# Side-chain replacements in a minibinder against protease inhibitor Inh

The target was the protease inhibitor Inh from Geothermobacter hydrogeniphilus.

Target sequence: MRRPNHERGVARLLILLLLCATTVRAEEIPLGLTDLPRLAGQWQGDLTSCDQQDCVRWETGLRLNLEPGPPPTGRWHSESYRADWQSEMRFSGGKLLLRYRDLEIPFTLHRADDGHLRLEGSYRGHWLWFPRVNHIRLDKLPAGKNAP

Starting binder sequence: SEKLDYLLEGLGIFLAFMVPPERAMRVVDKIRELVEKNPEKEKEIAIKEVEKFFDELIAEGKDTYRFGGRKISVEELKQIQKDVVEYFEKELS

This is the structural model for those sequences.
């Protein structure tokens, strides 16, 4: 049964290419072990699943707490899956590697226009004939000590 | 199971193209909840709940249904139901 490419209907792709060209302004900040103090803290964000025409925001209550260690550890909470899990923080190629559920995802660090820090990672979803790119975006929360 | 968790993520995202994400997540949550109570019936539960969701959607009796920015016919919806069920049968066997 061969399904992955037909239902997509590759017909209406034009507008998305133009939008991609205009988003190059965010500067990627290379990451290494010395960045642990800057990375430490609470992060919150979402998972958005896209094809070339449409996106759907699937998860809106994704939280990550990065602890410098030892060992450096990320603690995830997903409201959508009602689950918590941990991942060692690893650094490779200027990126932060974290396990999101069962996948190791490379995250890049960015500074938004207003100066706050953002982590971005993505992975391909391969589900039936429905190929997707799943984007995780996490914004660093202000240093708030009391419970979120 | 780990395989089911992966399939449920894909299912939820897929359904969110046809219904509000909250409705899609309720289907995922229902399957997860029922499987927790009867892990040995994981495949049966997942397939039954998927079929039920599509049956309910078809029963709404609309001329067309939304899939992202496109509209699909009832016949396309029925084919999607069949394809998703077959996918779960294959992956959870």
């Amino acid at each position: 049964m061969r399904r992955p490419n037909h239902e997509r209907g590759v017909a209406r792709l034009l507008i998305l290419l133009l939008l991609c060209a205009t988003t190059v302004r965010a500067e990627e900040i290379p990451l290494g072990l010395t960045d642990l103090p800057r990375l430490a803290g609470q992060w919150q964000g979402d998972l958005t699943s896209c094809d070339q025409q449409d996106c759907v925001r699937w998860e809106t209550g994704l939280r990550l707490n990065l602890e410098p260690g030892p060992p450096p550890t990320g603690r995830w909470h997903s409201e959508s899956y009602r689950a918590d899990w941990q991942s060692e923080m690893r650094f490779s190629g200027g990126k932060l590697l974290l396990r999101y559920r069962d996948l190791e995802i490379p995250f890049t660090l960015h500074r938004a226009d207003d100066g706050h820090l953002r982590l971005e990672g993505s992975y391909r979803g391969h589900w039936l004939w429905f190929p997707r790119v799943n984007h995780i975006r996490l914004d660093k929360l202000p240093a708030g000590k009391n419970a979120p | 199971s780990e395989k089911l968790d992966y399939l449920l993520e894909g299912l939820g995202i897929f359904l969110a193209f046809m219904v509000p994400p909250e409705r899609a997540m309720r289907v995922v949550d229902k399957i997860r909840e029922l499987v927790e109570k009867n892990p040995e019936k994981e495949k049966e539960i997942a397939i039954k709940e998927v079929e039920k969701f599509f049956d309910e959607l078809i029963a709404e009796g609309k001329d067309t249904y939304r899939f992202g920015g496109r509209k699909i016919s009832v016949e396309e919806l029925k084919q999607i139901q069949k394809d998703v069920v077959e996918y779960f049968e294959k992956e959870l066997s």

All structures and binding outcomes described here were computed predictions, and none was measured experimentally.

1. Tyr6Leu/Phe17Glu/Met25Tyr was modelled as a probable impairment relative to the starting design, which remained the parent. In that design, Tyr6 hydrogen-bonded to the backbone of target His126, Phe17 lay against target Asp54, Val56, Phe130 and Arg132, and Met25 against target Trp58 and Ser80. The variant could not be placed reliably, but a carboxylate may have been ill suited to the partly nonpolar patch beside target Asp54.

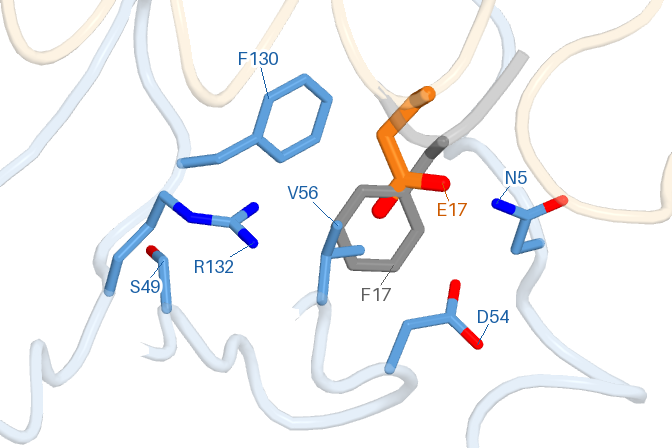
Phe17Glu, with the old side chain gray, the new one orange, and target residues including Asp54, Val56, Phe130 and Arg132 blue. Throughout, dashed lines are the polar contacts of just the one model drawn; a bond that most other predictions lack is treated as absent in the text.

2. In the presence of Phe14Glu/Arg70Ser/Val84Ala, predicted binding appeared essentially unaffected, and the parent was kept. Glu14 in helix 1 preserved the phenylalanine's contacts with target Trp127, Trp129 and Phe130, adding hydrogen bonds to that loop's backbone and a salt bridge to target Arg132. Binder positions 11, 84 and 87 lost their packing against target Trp127, perhaps cancelling the polar gains.

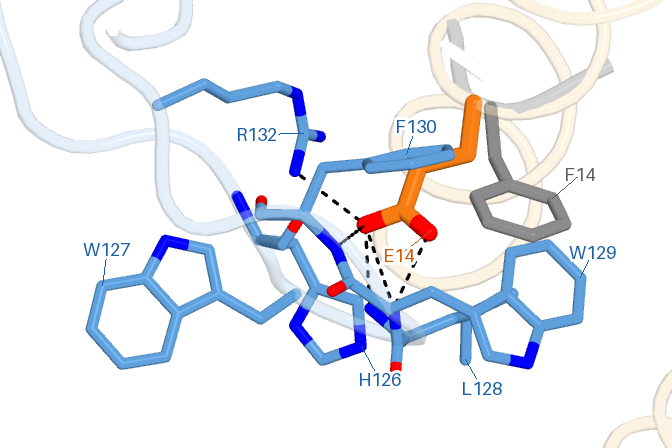
Phe14Glu beside target Trp127, Leu128, Trp129, Phe130 and Arg132.

3. With Phe14Arg/Ala24Gln/Arg32Tyr, predicted binding went down. In the parent, Phe14 met the target's aromatic residues around Trp127, Ala24 grazed target Trp58, and Arg32 rested on target Tyr81. No dependable arrangement emerged for the variant, leaving the cause unresolved.

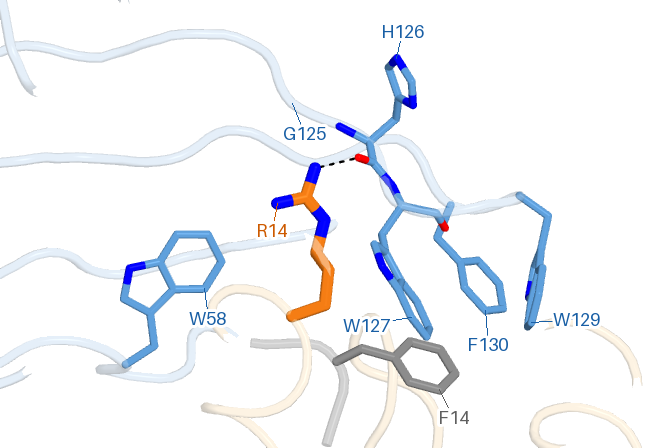
Phe14Arg with target Trp127, Trp129 and Phe130.

4. For Pro21Arg/Glu33Asp, the predicted outcome was a large gain of affinity, and this variant became the parent. Pro21 in helix 2 had only brushed the target strand from Val56 to Trp58. Arg21, long and rich in hydrogen-bond donors, packed against target Trp58 and Thr60 and bonded to target Ser80 and the Trp58 backbone. Asp33 formed a salt bridge with target Arg82, whereas Glu33 had made no lasting contact. Either replacement, or both, could have produced the gain.

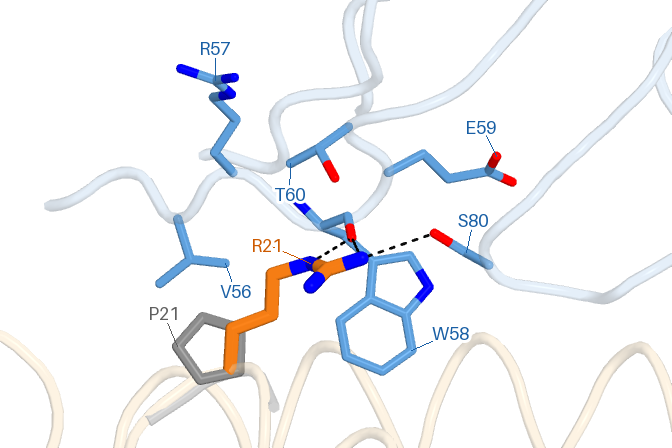
Pro21Arg beside target Trp58, Thr60 and Ser80.

5. Phe17Trp/Met25Tyr was expected to weaken the complex greatly. Trp17 reached target Cys55 and Arg132 but lost the phenylalanine's contact with target Phe130. Tyr25 hydrogen-bonded to target Ser80 and the Trp58 backbone, while binder Arg21 switched its backbone bond to target Arg57. Binder Ala16 and Val28 also lost packing, suggesting that the larger rings disturbed their neighbours.

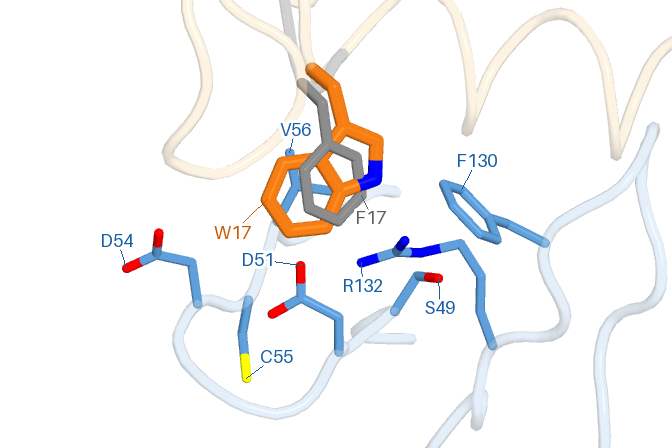
Phe17Trp among target Asp54, Cys55, Val56, Phe130 and Arg132.

6. Asp5Lys/Arg32Leu/Asp83Glu was a probable wash in the prediction and was not retained. Lys5 traded a backbone hydrogen bond with target Arg101 for contacts with target Tyr81 and Arg82. Leu32 removed a positive charge near that same Arg82, and Glu83 hydrogen-bonded to target Trp129. Losses elsewhere may have offset these gains, including the bond from the binder's Gly69 backbone to target Asp54.

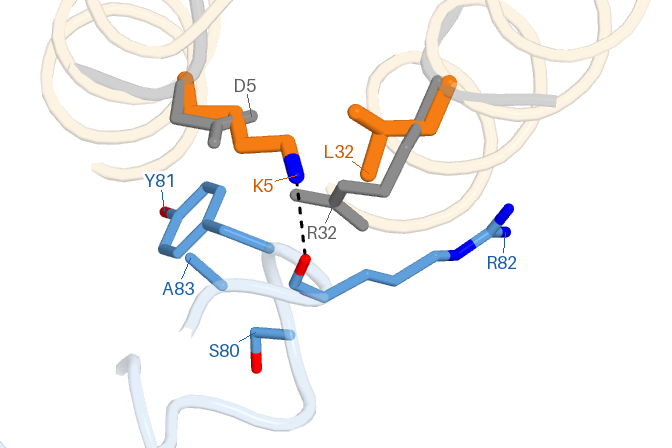
Arg32Leu and Asp5Lys near target Tyr81 and Arg82, with the old binder laid onto the new pose.

7. In the presence of Arg21Lys/Tyr87Phe, modelled binding appeared greatly diminished. Phe87 touched target Trp127 and Leu128 just as tyrosine had. Lys21 stayed against target Trp58 but lost both of arginine's hydrogen bonds and its contact with target Thr60. Removal of the guanidinium group therefore seemed the likelier cause, although it was not tested alone.

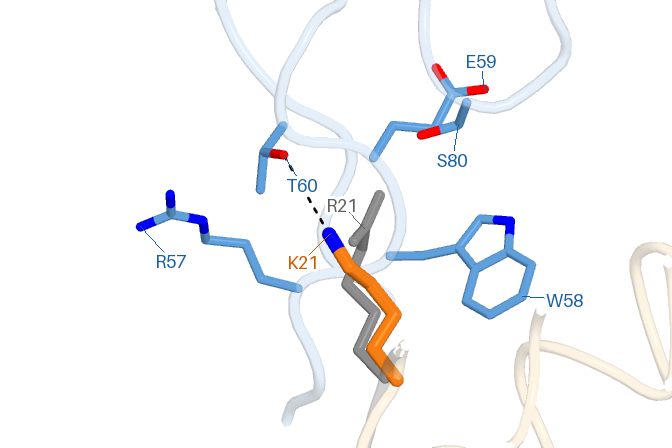
Arg21Lys beside target Trp58, Thr60 and Ser80.

8. With Phe17Pro/Val28Ile, computed binding fell sharply. The parent's Phe17 had covered target Asp54, Val56 and Phe130, and its Val28 had touched target Trp58. The variant had no trustworthy placement. Proline lacks both an aromatic ring and a backbone amide hydrogen, so it may have sacrificed packing and distorted helix 1.

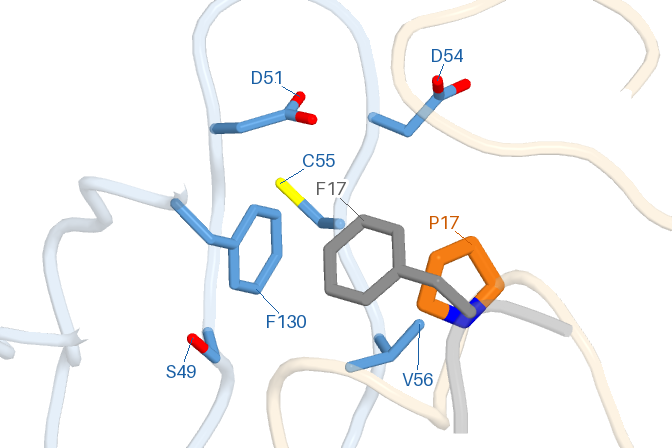
Phe17Pro near target Asp54, Val56 and Phe130, with the variant laid onto the parent's pose.

9. For Glu22Lys/Met25Glu/Arg70Lys, the predicted outcome was a loss of affinity. Neither new lysine engaged the target steadily. Glu25 remained against target Trp58 and hydrogen-bonded to target Ser80, but that tryptophan lost its backbone bond from binder Arg21 and its contact with binder Val28. As in variant 5, a new hydrogen bond at position 25 may have come at its neighbours' expense.

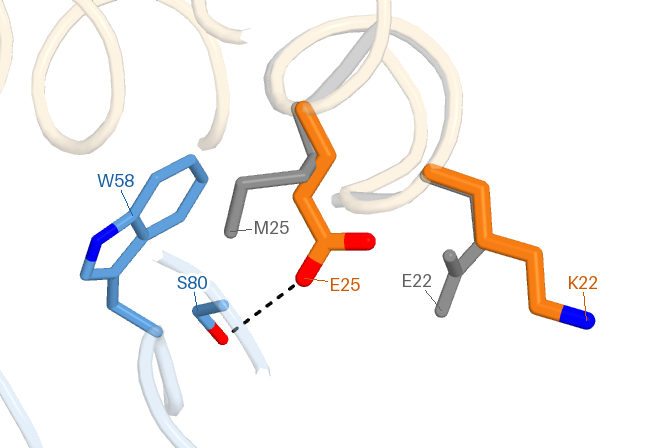
Met25Glu and Glu22Lys with target Trp58 and Ser80.

10. Gly10Tyr/Phe14Tyr was expected to weaken the complex substantially. Tyr10 leaned on target Trp127, which glycine had scarcely reached, and Tyr14 kept the phenylalanine's aromatic partners. The contacts did not explain the loss.

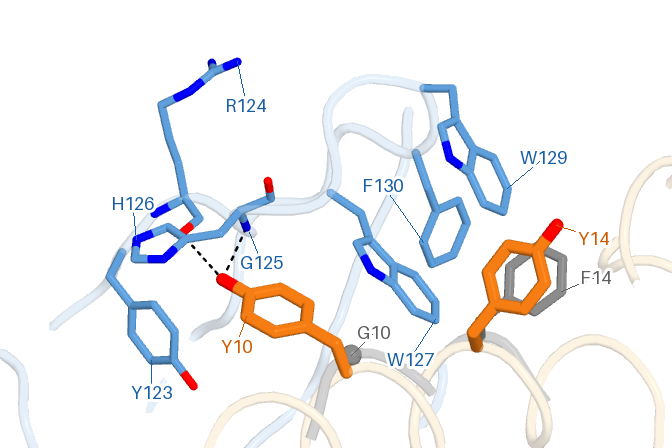
Phe14Tyr and Gly10Tyr beside target Trp127, Trp129 and Phe130.

11. Tyr6Glu/Met25Lys/Asp83Glu was modelled as a probable improvement and became the parent. Glu6 gave up the hydrogen bond to the backbone of target His126, and Lys25 kept methionine's contact with target Trp58 but not Ser80. In helix 4, Glu83 hydrogen-bonded to target Trp129, which the shorter aspartate had only grazed. Binder Arg70 also gained a salt bridge to target Asp54. Since Glu83 had appeared in variant 6 without net benefit, it could not take sole credit.

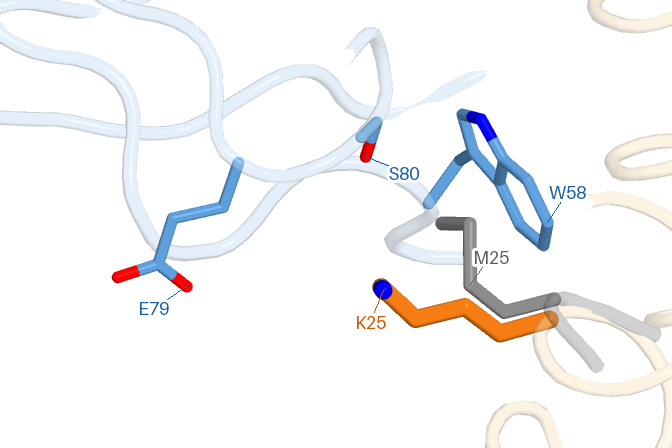
Met25Lys near target Trp58, Glu79 and Ser80.

12. In the presence of Gly12Leu/Arg32Tyr/Glu83Asp, predicted binding appeared severely diminished. Leu12 added packing against target Trp58. However, Tyr32, while still on target Tyr81, lost arginine's hydrogen bond to the backbone of target Ser80, and Asp83 no longer bonded to target Trp129. These losses may have outweighed the added packing.

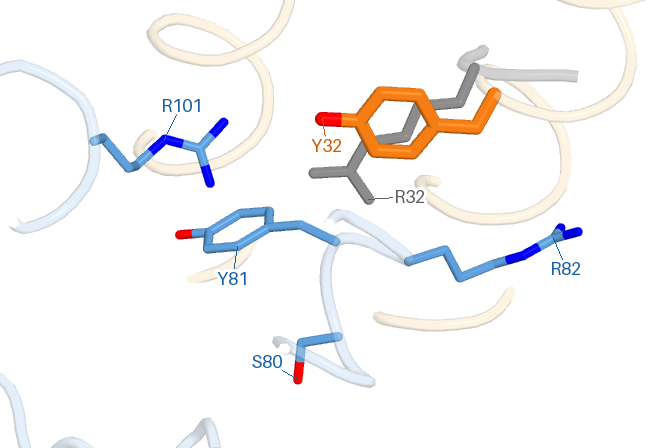
Arg32Tyr beside target Ser80, Tyr81 and Arg82.

13. With Asp5Lys/Gly12Leu/Arg32Leu, predicted binding went up, giving a new parent. Unlike the loosely engaged aspartate, Lys5 lay along target Tyr81, Arg82 and Ala83 and hydrogen-bonded to the Arg82 backbone. Leu12 reached target Trp58 and Ser80, while Leu32 offered an uncharged surface to target Tyr81 and Arg82. Each replacement had appeared in variant 6 or 12 without a net gain, so their value apparently depended on the accompanying residues.

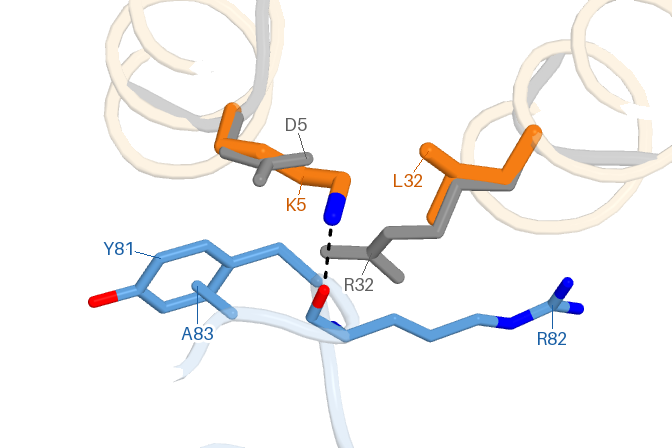
Asp5Lys and Arg32Leu near target Tyr81, Arg82 and Ala83, with the old binder laid onto the new pose.

14. For Leu11Arg/Asp29Tyr/Phe88Tyr, the predicted outcome was a large loss of affinity. In the parent, Leu11 rested on target Trp127, Phe88 skimmed the same ring, and Asp29 formed a salt bridge with target Arg82. The variant's position was uncertain, but removing that charge pair and putting a charge in place of nonpolar Leu11 were both plausible causes.

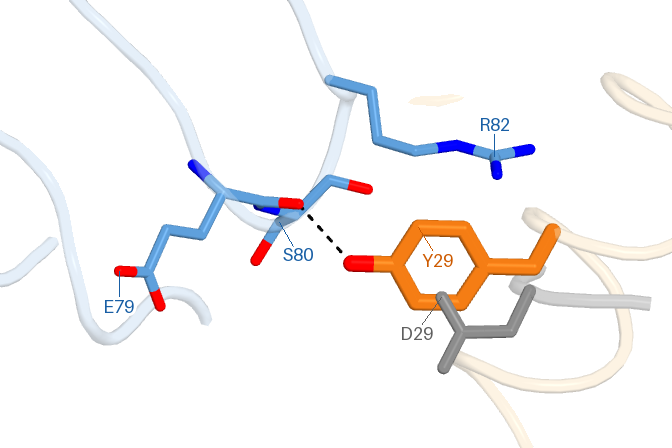
Asp29Tyr with target Glu79, Ser80 and Arg82.

15. Phe14Val/Lys62Pro was expected to strengthen the complex, and both replacements were carried forward. The smaller Val14 kept contact with target Trp127 but not Phe130. Binder Phe88 replaced Leu11 against that tryptophan, and binder Glu2 took over from Glu9 the salt bridge to target Arg101. Loop position 62 made no steady contact before or after. Repacking or a stiffer binder loop may have helped, but the contacts gave no clear answer.

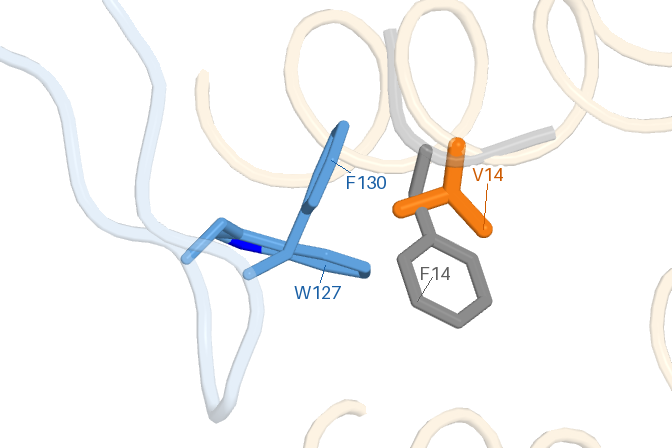
Phe14Val beside target Trp127 and Phe130.

16. Ile13Phe/Arg21Ser/Tyr87Ser was modelled as a probable impairment, and a large one. The parent's Ile13 sat among target Trp58, Phe130 and Arg132, its Arg21 on target Trp58, and its Tyr87 on target Trp127 and Leu128. No reliable complex was obtained. The serines were perhaps too short to preserve packing, and Phe13 may have crowded its site.

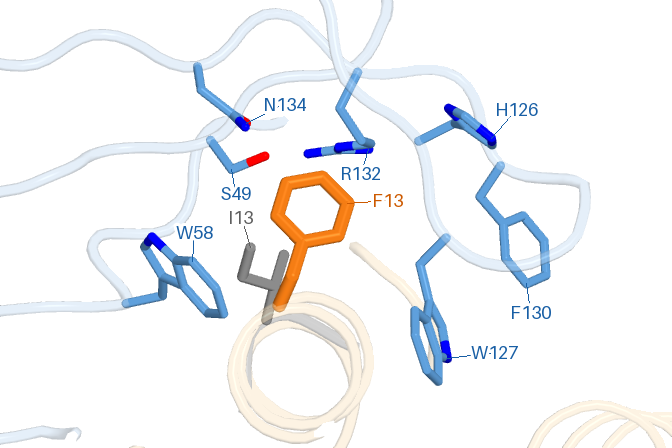
Ile13Phe with target Trp58, Phe130 and Arg132.

17. In the presence of Glu6Phe/Ile13Pro, computed binding appeared greatly diminished. Phe6 removed a negative charge near target Asp102 and lay against target Arg101, which lost its salt bridge to binder Glu2. Pro13 retained isoleucine's contact with target Trp58 but not those with Phe130 and Arg132, and it may also have bent helix 1.

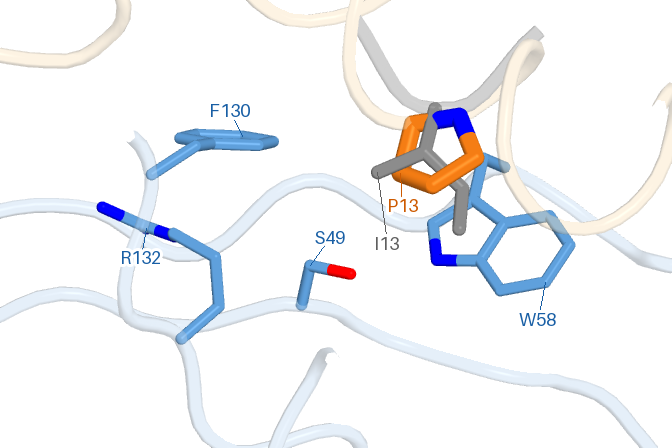
Ile13Pro among target Ser49, Trp58, Phe130 and Arg132.

18. With Lys25Gln/Leu32Phe, predicted binding dropped steeply. Gln25 added hydrogen bonds to target Ser80, and Phe32 kept leucine's contacts with target Tyr81 and Arg82. Meanwhile, binder Leu12 lost its packing against target Ser80, as did binder Glu9 against target Tyr100. The replacements in helix 2 may thus have unsettled helix 1.

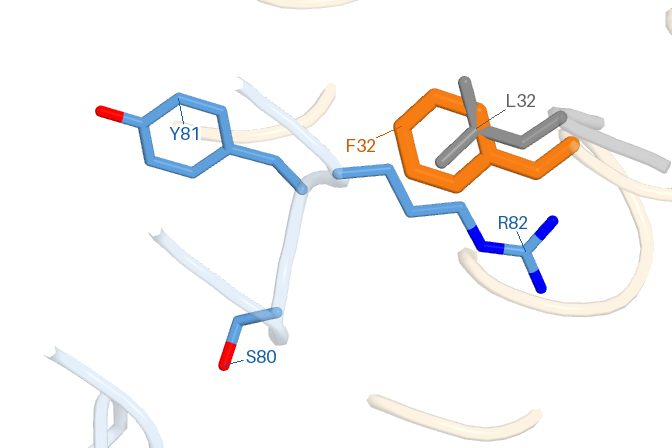
Leu32Phe beside target Ser80, Tyr81 and Arg82.

The best design was variant 15, which combined its own replacements with those of variants 4, 11 and 13. It had a confidently modelled interface and was predicted to bind far better than the starting design.

Final binder sequence: SEKLKELLEGLLIVLAFMVPRERAKRVVDKILDLVEKNPEKEKEIAIKEVEKFFDELIAEGPDTYRFGGRKISVEELKQIQKEVVEYFEKELS

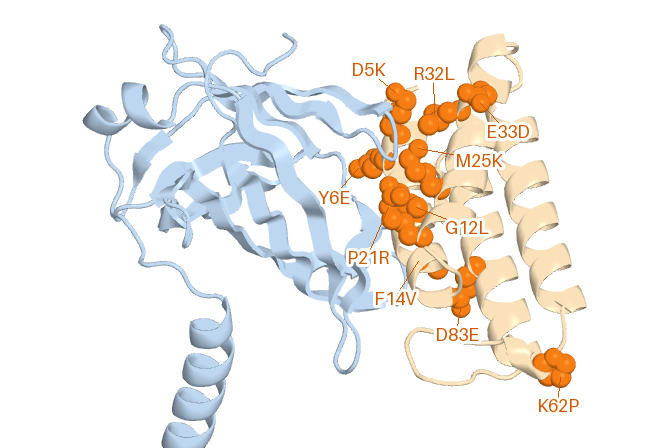
The final complex, with the target pale blue, the binder pale orange, and side chains that differ from the start as orange spheres.

The predictions favored a nonpolar face on binder helix 1, with Leu12 and Ile13 against target Trp58, a compact Val14 against target Trp127, and Phe17 over target Val56 and Phe130. The target's aromatic stretch from Trp127 to Phe130 was further covered by binder Phe67, Ile80, Val84, Tyr87 and Phe88, with Glu83 long enough to hydrogen-bond to target Trp129.

Around this core, they favored binder Arg21 on target Trp58, Lys25 on target Ser80, and Lys5 and Leu32 along target Tyr81 and Arg82. Acidic binder residues supplied polar links: Asp29 and Asp33 to target Arg82, Glu2 to target Arg101, and Glu9 to target Tyr100.

The predictions disfavored variants that put proline in helix 1, replaced binder Ile13, Phe17, Arg21 or Asp29, or placed aromatic rings at binder positions 25 or 32. Extra hydrogen bonds often brought no predicted gain when neighbouring packing was lost. Because every variant carried several replacements, these preferences applied to combinations and remained inferences for any single position.